Edits to an antibody Fv against a TusA family sulfurtransferase

The target was a TusA family sulfurtransferase from Bacillota, possibly a single domain of the full protein.

Target sequence: MSKKIDCLGDFCPIPLLKAEQEYKKIKNGEKFTIITDLSCATSNIRSAFKDEKCIIEDEEEMPGIWKITIKKL

Starting antibody Fv: VH: EVQLQQSGPELEKPGASVKISCKASGYTFTDYLMNWVKQSNGKSLEWIGNILIEEDLTSYNQKFKGRATLTVDKSSSTAYMQLKSLTSEDSAVYYCARMATSESAFDYWGQGTTLTVSS VL: DIQMTQSPASLSASVGETVTITCRASKNIDDVLAWYQQKQGKSPQLLVYNANILAEGVPSRFSGSGSGTQFSLKINSLQPEDFGSYYCQHLFLFPLTFGGGTKLEIK

The predicted pose of the binder on its target:
Amino acid sequence: MSKKIDCLGDFCPIPLLKAEQEYKKIKNGEKFTIITDLSCATSNIRSAFKDEKCIIEDEEEMPGIWKITIKKL
Amino acid sequence: EVQLQQSGPELEKPGASVKISCKASGYTFTDYLMNWVKQSNGKSLEWIGNILIEEDLTSYNQKFKGRATLTVDKSSSTAYMQLKSLTSEDSAVYYCARMATSESAFDYWGQGTTLTVSS
Amino acid sequence: DIQMTQSPASLSASVGETVTITCRASKNIDDVLAWYQQKQGKSPQLLVYNANILAEGVPSRFSGSGSGTQFSLKINSLQPEDFGSYYCQHLFLFPLTFGGGTKLEIK
């Protein structure tokens, strides 16, 4: 089961800080999801993880709320 | 009134370690991040790292990774920055600086702590 | 790492003049940029965050502008207390980085 990390109301660079810390904790094949209302968070996270072996998926769950899922490979 | 009170000046020799404190008052310490900044020659500002205090989550500048350690004591509302394996390049003024999770800026700064590293 | 290039490095101006300091980011940082003032012998103080929002207590003669990679701090009608050093900083990605500073001196 993937962990959900609540980043509602968090500005840059706080969602990234939380994502990087969770990424260090998880094993290969595991994933977690960032919940955010910060519209730039997806591009921010993709930029930070571009050299990592991971899969990043994003979806707008409802207007103004994004789910960003990061799977460590 | 928000205040960040740092520990006094430090004089050290190369190879030593130092631990600088930053005591916070006038706000809820655990609701914020604490950042640490190095100022060299009264001009250059470099970010050392930060800690999200409630969750004890840290991030470090690669330049200081392995030498700098950021910690907090929540009961005394005090943040600490430890720097080990000192060289003369570490002679500088060091600041703590507060950051809210809802505001991308360092809104309050400590008074600075001068570190002198000499043989 | 995102590099912040600040210009000019130094600037001389008279009381009552208007000055503009610029800051360029090597990559897009949206509006995630702050400006600080540092007076001689003092710690930095926040002036502007999110590129154009004045911090509490900052006089309205200060204004910030820009987005993406190009940013400016404008100081209208300089006062004696405005002389000192100014720094921009991005907070978009780690590491958080500062511009090289602008020293504003009295002519």
């Amino acid at each position: 089961m993937s962990k959900k990390i609540d980043c509602l109301g968090d500005f840059c660079p706080i969602p990234l800080l939380k994502a990087e810390q969770e990424y260090k904790k998880i094993k290969n094949g595991e994933k977690f999801t960032i919940i955010t209302d910060l519209s730039c968070a997806t591009s921010n996270i993709r930029s930070a993880f571009k050299d990592e072996k991971c899969i990043i998926e994003d979806e707008e769950e409802m207007p103004g709320i994004w789910k960003i899922t990061i799977k460590k490979l | 009134e928000v205040q960040l009170q740092q520990s006094g000046p430090e004089l050290e020799k190369p190879g030593a370690s130092v631990k600088i404190s930053c005591k916070a008052s006038g706000y809820t310490f655990t609701d914020y991040l604490m950042n640490w900044v190095k100022q060299s020659n009264g001009k250059s500002l470099e970010w050392i790292g930060n800690i999200l205090i409630e969750e004890d989550l840290t991030s470090y500048n690669q330049k200081f990774k392995g030498r700098a350690t950021l910690t907090v004591d929540k009961s005394s509302s005090t943040a600490y920055m430890q720097l080990k394996s000192l060289t003369s390049e570490d002679s500088a003024v060091y600041y703590c600086a507060r950051m809210a999770t809802s505001e991308s800026a360092f809104d309050y700064w400590g008074q600075g702590t001068t570190l002198t590293v000499s043989s | 790492d995102i590099q912040m290039t600040q210009s000019p490095a130094s600037l001389s101006a008279s009381v009552g003049e208007t000055v503009t300091i610029t800051c360029r980011a090597s990559k897009n940082i949206d509006d995630v940029l702050a400006w600080y003032q540092q007076k001689q012998g003092k710690s930095p103080q926040l002036l502007v965050y999110n590129a154009n929002i004045l911090a509490e207590g900052v006089p309205s003669r200060f204004s910030g502008s820009g987005s993406g990679t190009q940013f400016s701090l404008k100081i209208n009608s300089l006062q004696p207390e405005d002389f000192g050093s100014y720094y921009c900083q991005h907070l978009f990605l780690f590491p958080l980085t500062f511009g090289g500073g602008t020293k504003l001196e009295i002519k």

The site comprised a loop running from Gly9 to Pro13, the helical stretch from Ile14 to Gln21, a second helical surface bearing Cys40, Ser43, Asn44, Ser47 and Ala48, and the loop residue Lys50. Target residues carry no prefix, while H: and L: mark the binder's heavy and light chains, numbered sequentially rather than by an antibody scheme. Each mutant was made from, and compared with, the parent sequence, meaning the best design up to that point. Nothing was measured: all structures and outcomes were computed predictions.

(1) H:S104V replaced a CDR-H3 serine that hydrogen-bonded to the backbone of Cys12. With this edit introduced, predicted affinity fell sharply. The mutant could not be placed reliably on the target. Valine lacks a hydroxyl and branches close to the main chain, so it may have crowded the target loop.

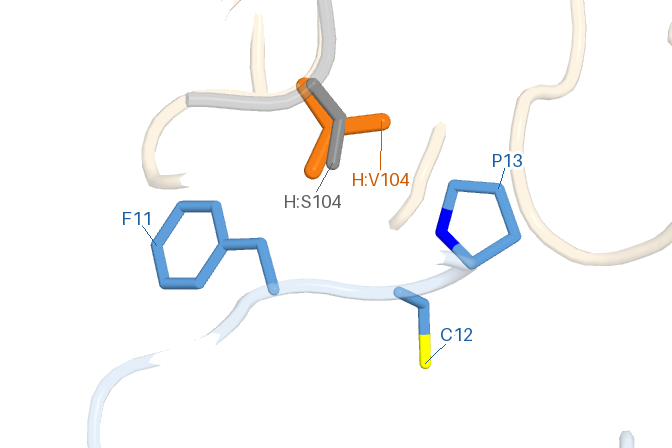
H:S104V beside Phe11, Cys12 and Pro13, with the old side chain gray, the new one orange and target residues blue. Throughout, dashed lines are the polar contacts of just the one model drawn; the text goes by what most predictions agree on, which may be fewer bonds.

(2) H:L57I altered a CDR-H2 leucine lying against Gln21. Relative to the parent sequence, predicted binding improved. The isoleucine still met Gln21 and also reached Leu17, suggesting that its different branching fitted this helix face a little more closely. This mutant became the parent sequence.

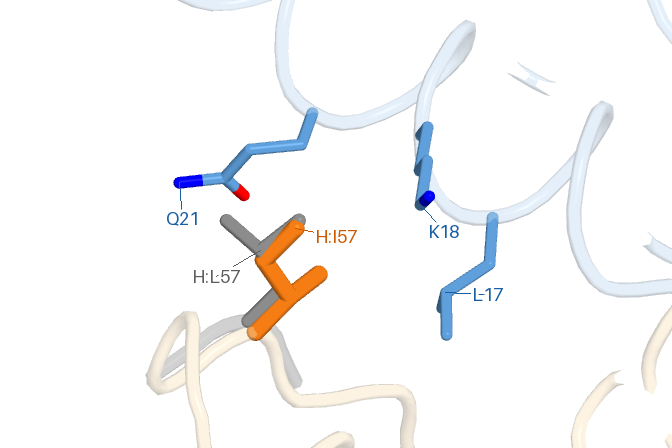
H:L57I with Leu17, Lys18 and Gln21.

(3) L:D30Y + L:N50W + L:F92Y touched all three light-chain CDRs. L:Asp30 had contacted Cys40 and hydrogen-bonded to Ser43, L:Asn50 had rested on Phe11, and L:Phe92 had packed on Asn44 while bonding to it through the backbone. The modelled complex was likely no different in strength from the parent's. L:Tyr30 bonded to and packed on Ser43, L:Trp50 stayed on Phe11, and L:Tyr92 added a hydrogen bond to the Asn44 backbone. H:Met99 also settled against Pro13. The larger rings were apparently accommodated without net benefit and were not kept.

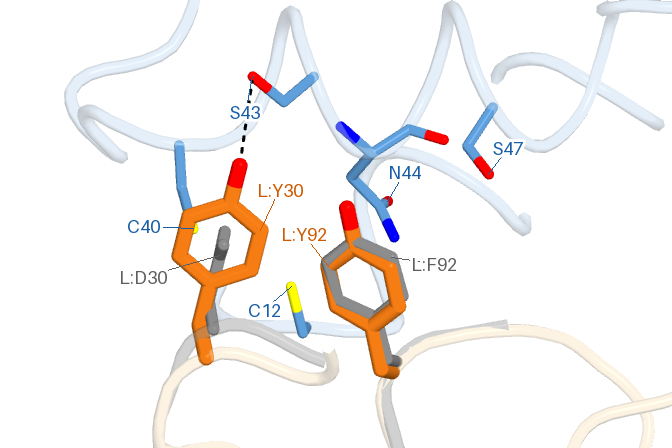
L:F92Y and L:D30Y with Cys12, Cys40, Ser43, Asn44 and Ser47.

(4) H:S102Q + H:S104Y + L:D30S changed a serine grazing Gly9 and Phe11, the serine bonded to Cys12, and the aspartate on Cys40 and Ser43. The predicted effect on binding was a large loss. No dependable binding geometry emerged. Bulk at H:104 was the leading suspect, since valine alone had been as damaging, although the other edits could have contributed.

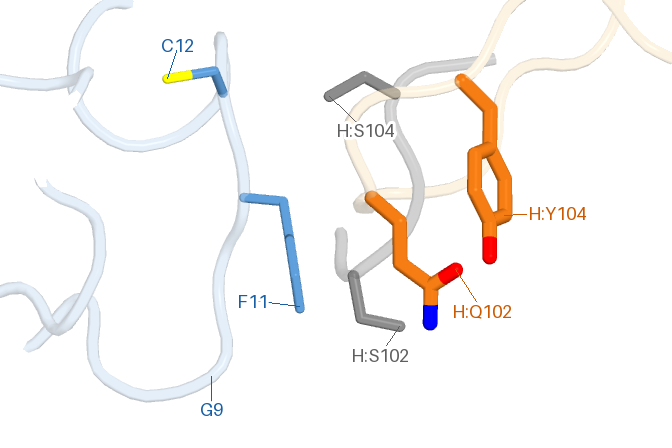
H:S104Y and H:S102Q near Gly9, Phe11 and Cys12.

(5) H:T101S + H:S104W + L:F94L altered three contact residues. H:Thr101 had formed a backbone-to-backbone hydrogen bond with Phe11 and packed on Ile14, H:Ser104 had bonded to Cys12, and L:Phe94 had covered Pro13, Leu16 and Leu17. The modelled interface was likely far worse than the parent's, and the binder's position was uncertain. Tryptophan probably could not fit at H:104, which obscured any cost of shrinking the other two side chains.

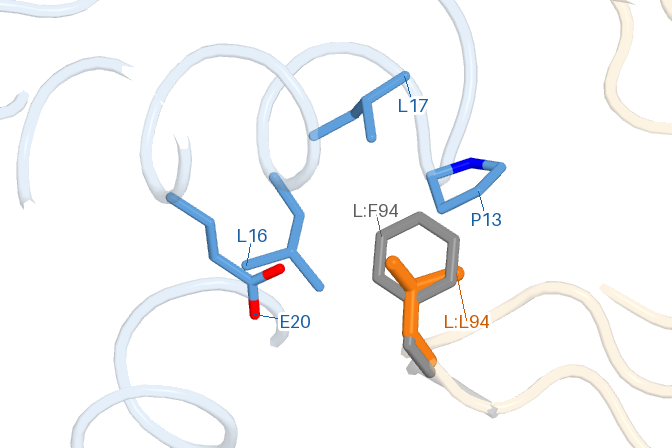
L:F94L, overlaid on the parent complex, with Pro13, Leu16, Leu17 and Glu20.

(6) H:T58L + L:D30S + L:N50Q replaced a CDR-H2 threonine at the fringe of Leu17, the aspartate on Cys40 and Ser43, and the asparagine on Phe11. With these edits introduced, predicted affinity rose. H:Leu58, L:Ser30 and L:Gln50 only brushed Leu17, Cys40 and Phe11, respectively, and the bond to Ser43 was gone. The contacts did not explain the gain, though that bond was evidently dispensable in the model. All three edits entered the parent sequence.

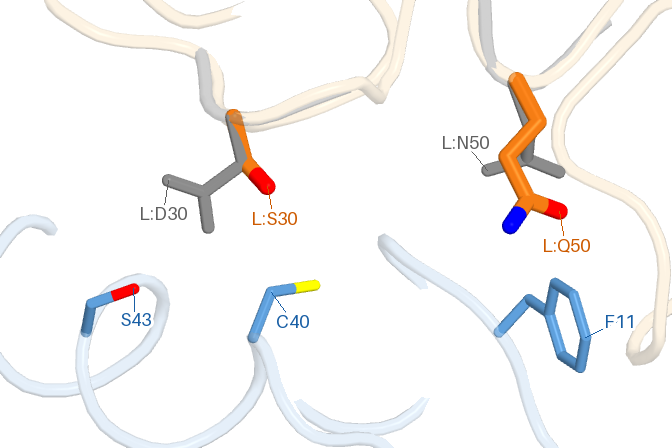
L:D30S and L:N50Q with Phe11, Cys40 and Ser43.

(7) H:S104D + L:F92M + L:F94L exchanged the serine bonded to Cys12 and both CDR-L3 phenylalanines, one on Asn44 and the other on Pro13, Leu16 and Leu17. Predicted binding deteriorated severely, and no credible complex was obtained. Aspartate is larger than serine and its charge is costly to bury, which might have been sufficient. The loss of two aromatic rings could not be assessed separately.

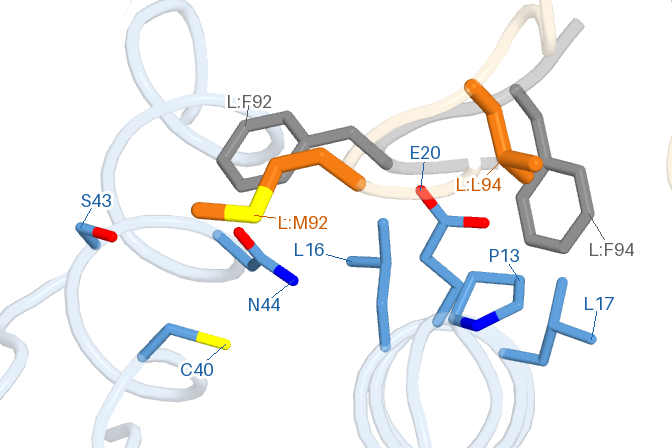
L:F92M and L:F94L with Pro13, Leu16, Leu17 and Asn44.

(8) H:S104F + L:S30I + L:L91I changed the serine bonded to Cys12, a serine just reaching Cys40, and a CDR-L3 leucine lightly touching Cys12 and Pro13. The modelled complex was likely much looser than the parent's, with no well-defined arrangement. The result was again consistent with a lack of room at H:104 and said little about either isoleucine.

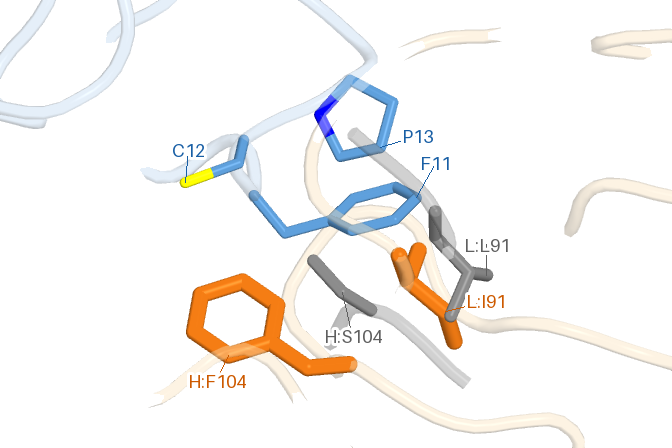
H:S104F and L:L91I near Phe11, Cys12 and Pro13.

(9) H:I57L + H:E103K + H:S104A reverted the isoleucine, which by then lay on Leu17, Lys18 and Gln21, reversed the charge of a glutamate skimming Phe11, and removed the hydroxyl from the serine bonded to Cys12. The prediction for binding was essentially no change. H:Leu57 held the same three partners and H:Lys103 remained peripheral. H:Ala104 lost the hydrogen bond but packed on Phe11, as did L:Val32. Small size therefore seemed more important at H:104 than the bond itself, although the edits might have offset one another. The parent sequence was retained.

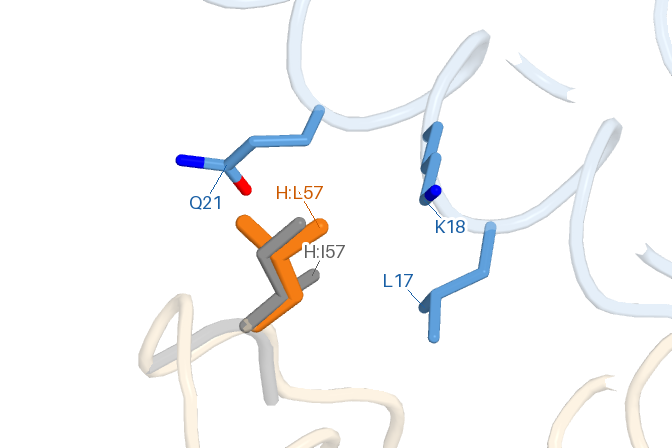
H:I57L with Leu17, Lys18 and Gln21.

(10) H:S102T added a methyl group to the serine at the edge of Gly9 and Phe11. The modelled interface was likely as good as the parent's. Threonine made the same glancing contacts, so the methyl presumably found little to pack against. The edit was not carried forward.

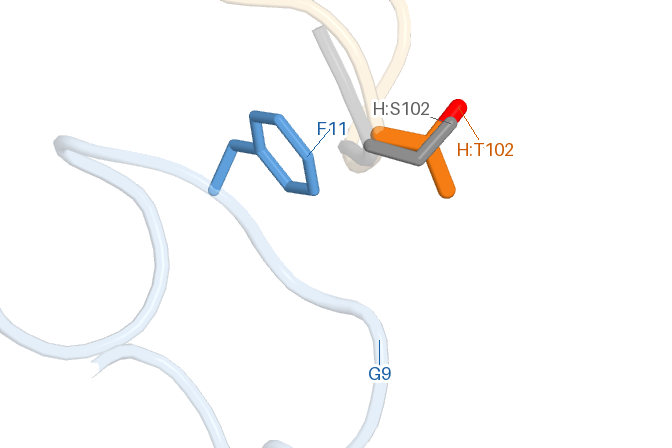
H:S102T near Gly9 and Phe11.

(11) H:T101N + L:V32L + L:L91W replaced the threonine engaging Phe11 and Ile14, a CDR-L1 valine on Cys12, and the leucine bordering Cys12 and Pro13. With these edits introduced, predicted affinity fell. L:Leu32 stayed on Cys12 and L:Trp91 packed on Pro13, while H:Leu52 gained contact with Ile14, and H:Met99 with Phe11 and Pro13. However, H:Asn101 merely grazed Gly9 and Phe11, without the backbone bond or the Ile14 contact. The larger side chains may have shifted the binder, and the new packing apparently did not replace the lost anchor.

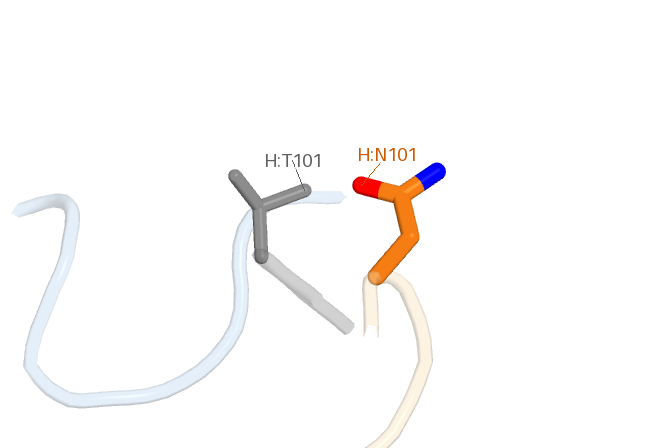
H:T101N, with the parent binder overlaid on the mutant complex and no target residue near enough to draw.

(12) H:E55Q + H:S104Y + L:F92L altered a CDR-H2 glutamate salt-bridged to Lys18, the serine bonded to Cys12, and the phenylalanine on Asn44. Predicted binding deteriorated greatly, and the mutant had no trustworthy placement. Glutamine cannot form a salt bridge, but another large residue at H:104 could have accounted for the result, leaving the value of that bridge unresolved.

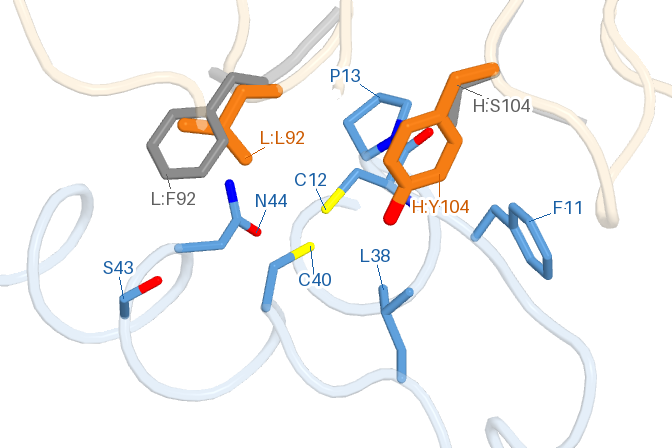
L:F92L and H:S104Y, overlaid on the parent complex, with Phe11, Cys12, Pro13 and Asn44.

(13) H:E54A + H:E103R + L:I29V changed two residues without persistent target contacts, H:Glu54 and L:Ile29, and the glutamate skimming Phe11. The modelled complex was likely tighter than the parent's. H:Ala54 and L:Val29 still made no lasting contact, and H:Arg103 only brushed Phe11, so direct contacts offered no explanation. A more positive binder might have suited nearby acidic residues such as Asp10, but the mutant carrying H:Lys103 had shown no gain and no edit was isolated. All three joined the parent sequence.

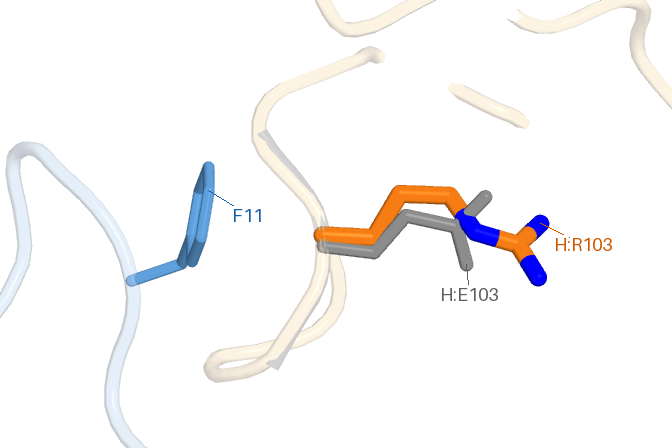
H:E103R beside Phe11.

(14) H:S102R + L:L93D + L:F94D placed charges at the serine near Gly9 and Phe11, the CDR-L3 leucine on Ser47 and Ala48, and the phenylalanine on Pro13, Leu16 and Leu17. The predicted effect on binding was a large loss, and no convincing complex formed. Two carboxylates facing a largely nonpolar surface would give up both hydration and hydrophobic packing. That was the most plausible cause, though the arginine could not be excluded.

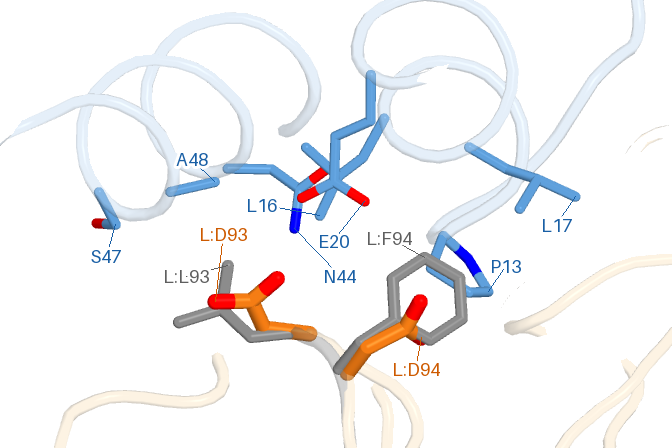
L:F94D and L:L93D, overlaid on the parent complex, with Pro13, Leu16, Leu17, Ser47 and Ala48.

(15) H:S102T + L:S30D + L:D31G changed the serine near Gly9 and Phe11, the serine just reaching Cys40, and a CDR-L1 aspartate with no consistent partner. The modelled interface was likely on a par with the parent's. L:Asp30 restored the hydrogen bond to Ser43, H:Thr102 stayed marginal, L:Gly31 made no steady contact, and H:Leu52 lost its packing on Lys18. The Ser43 bond again appeared to matter little, and the parent sequence stood.

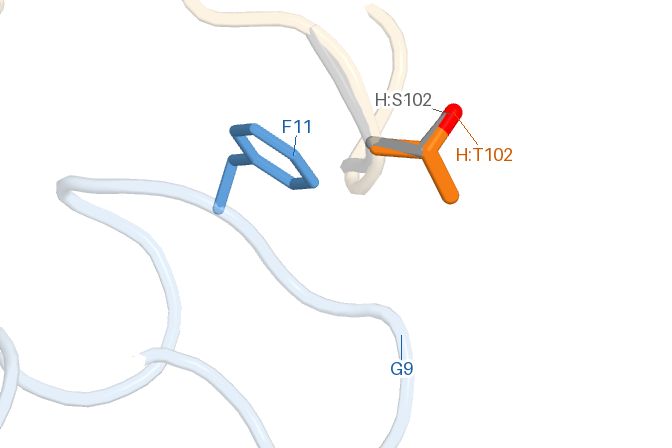
H:S102T with Gly9 and Phe11.

(16) H:M99W replaced a CDR-H3 methionine in light contact with Pro13 and Ile14. With this single edit, predicted affinity fell steeply, and the binder could not be positioned with confidence. A rigid indole probably did not fit where the flexible methionine had, either obstructing the target or distorting CDR-H3. Sparse contact evidently had not meant spare room.

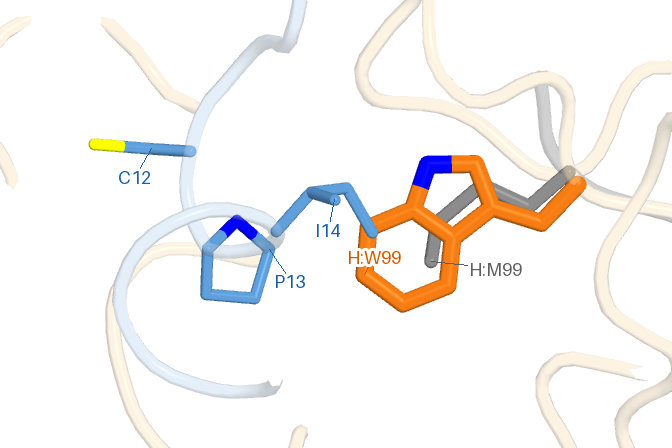
H:M99W near Cys12, Pro13 and Ile14.

(17) L:V32T + L:Q50E + L:L93V altered the valine on Cys12, the glutamine that by then packed on Phe11, and the leucine on Ser47 and Ala48. Relative to the parent sequence, predicted binding deteriorated. L:Thr32 and L:Glu50 kept their partners, whereas L:Val93 contacted Leu16 instead of Ser47 and Ala48. Added polarity against Cys12 and Phe11, the shorter reach at L:93, or both might have been responsible.

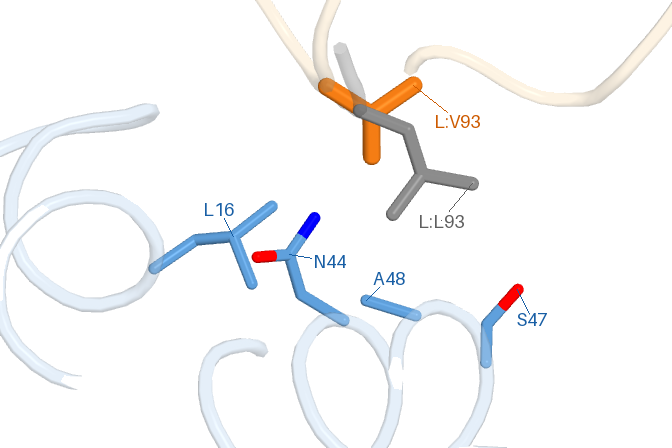
L:L93V with Leu16, Asn44, Ser47 and Ala48.

The best design was mutant 13, which carried H:E54A + H:L57I + H:T58L + H:E103R + L:I29V + L:D30S + L:N50Q. It was predicted to bind far better than the starting Fv, with moderate confidence in the modelled interface.

Final sequence: VH: EVQLQQSGPELEKPGASVKISCKASGYTFTDYLMNWVKQSNGKSLEWIGNILIAEDILSYNQKFKGRATLTVDKSSSTAYMQLKSLTSEDSAVYYCARMATSRSAFDYWGQGTTLTVSS VL: DIQMTQSPASLSASVGETVTITCRASKNVSDVLAWYQQKQGKSPQLLVYQANILAEGVPSRFSGSGSGTQFSLKINSLQPEDFGSYYCQHLFLFPLTFGGGTKLEIK

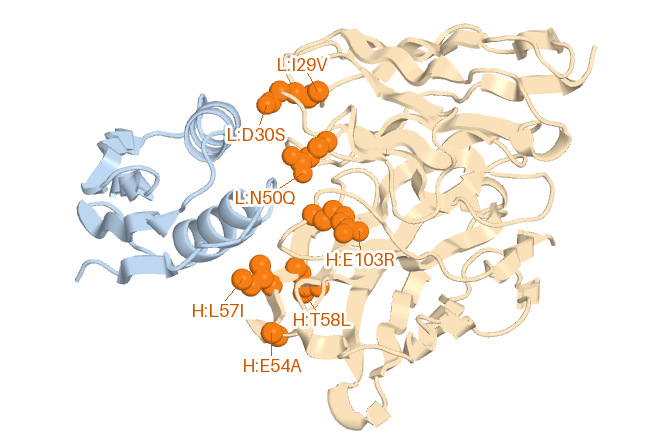
The final complex, with the target pale blue, the binder pale orange and side chains that differ from the start as orange spheres.

Overall, the predictions favored a close fit around the target's Phe11 to Ile14 segment. H:104 needed to be small: serine bonded to the Cys12 backbone and alanine was tolerated, whereas every mutant with valine, aspartate or an aromatic residue there fared far worse. The favored neighbors were H:Thr101, which bonded to the Phe11 backbone and packed on Ile14, and a flexible methionine at H:99. H:Leu33 on Ile14, L:Val32 on Cys12 and the uncharged L:Gln50 on Phe11 completed this region.

On the helices, the predictions favored mostly hydrophobic side chains: L:Phe94 over Pro13, Leu16 and Leu17, L:Leu93 on Ser47 and Ala48, an aromatic L:92 on Asn44, and H:Leu52 and H:Ile57 along Leu17 and Lys18, the latter reaching Gln21. H:Glu55 supplied a salt bridge to Lys18, although its contribution was never isolated, and the like-charge approach of L:Lys27 to Lys50 went untested. Predicted gains came from one subtle packing edit and from grouped edits at the rim. The changes to avoid were bulk at H:104 or H:99 and, less certainly, loss of the H:101 anchor or acidic residues at L:93 and L:94.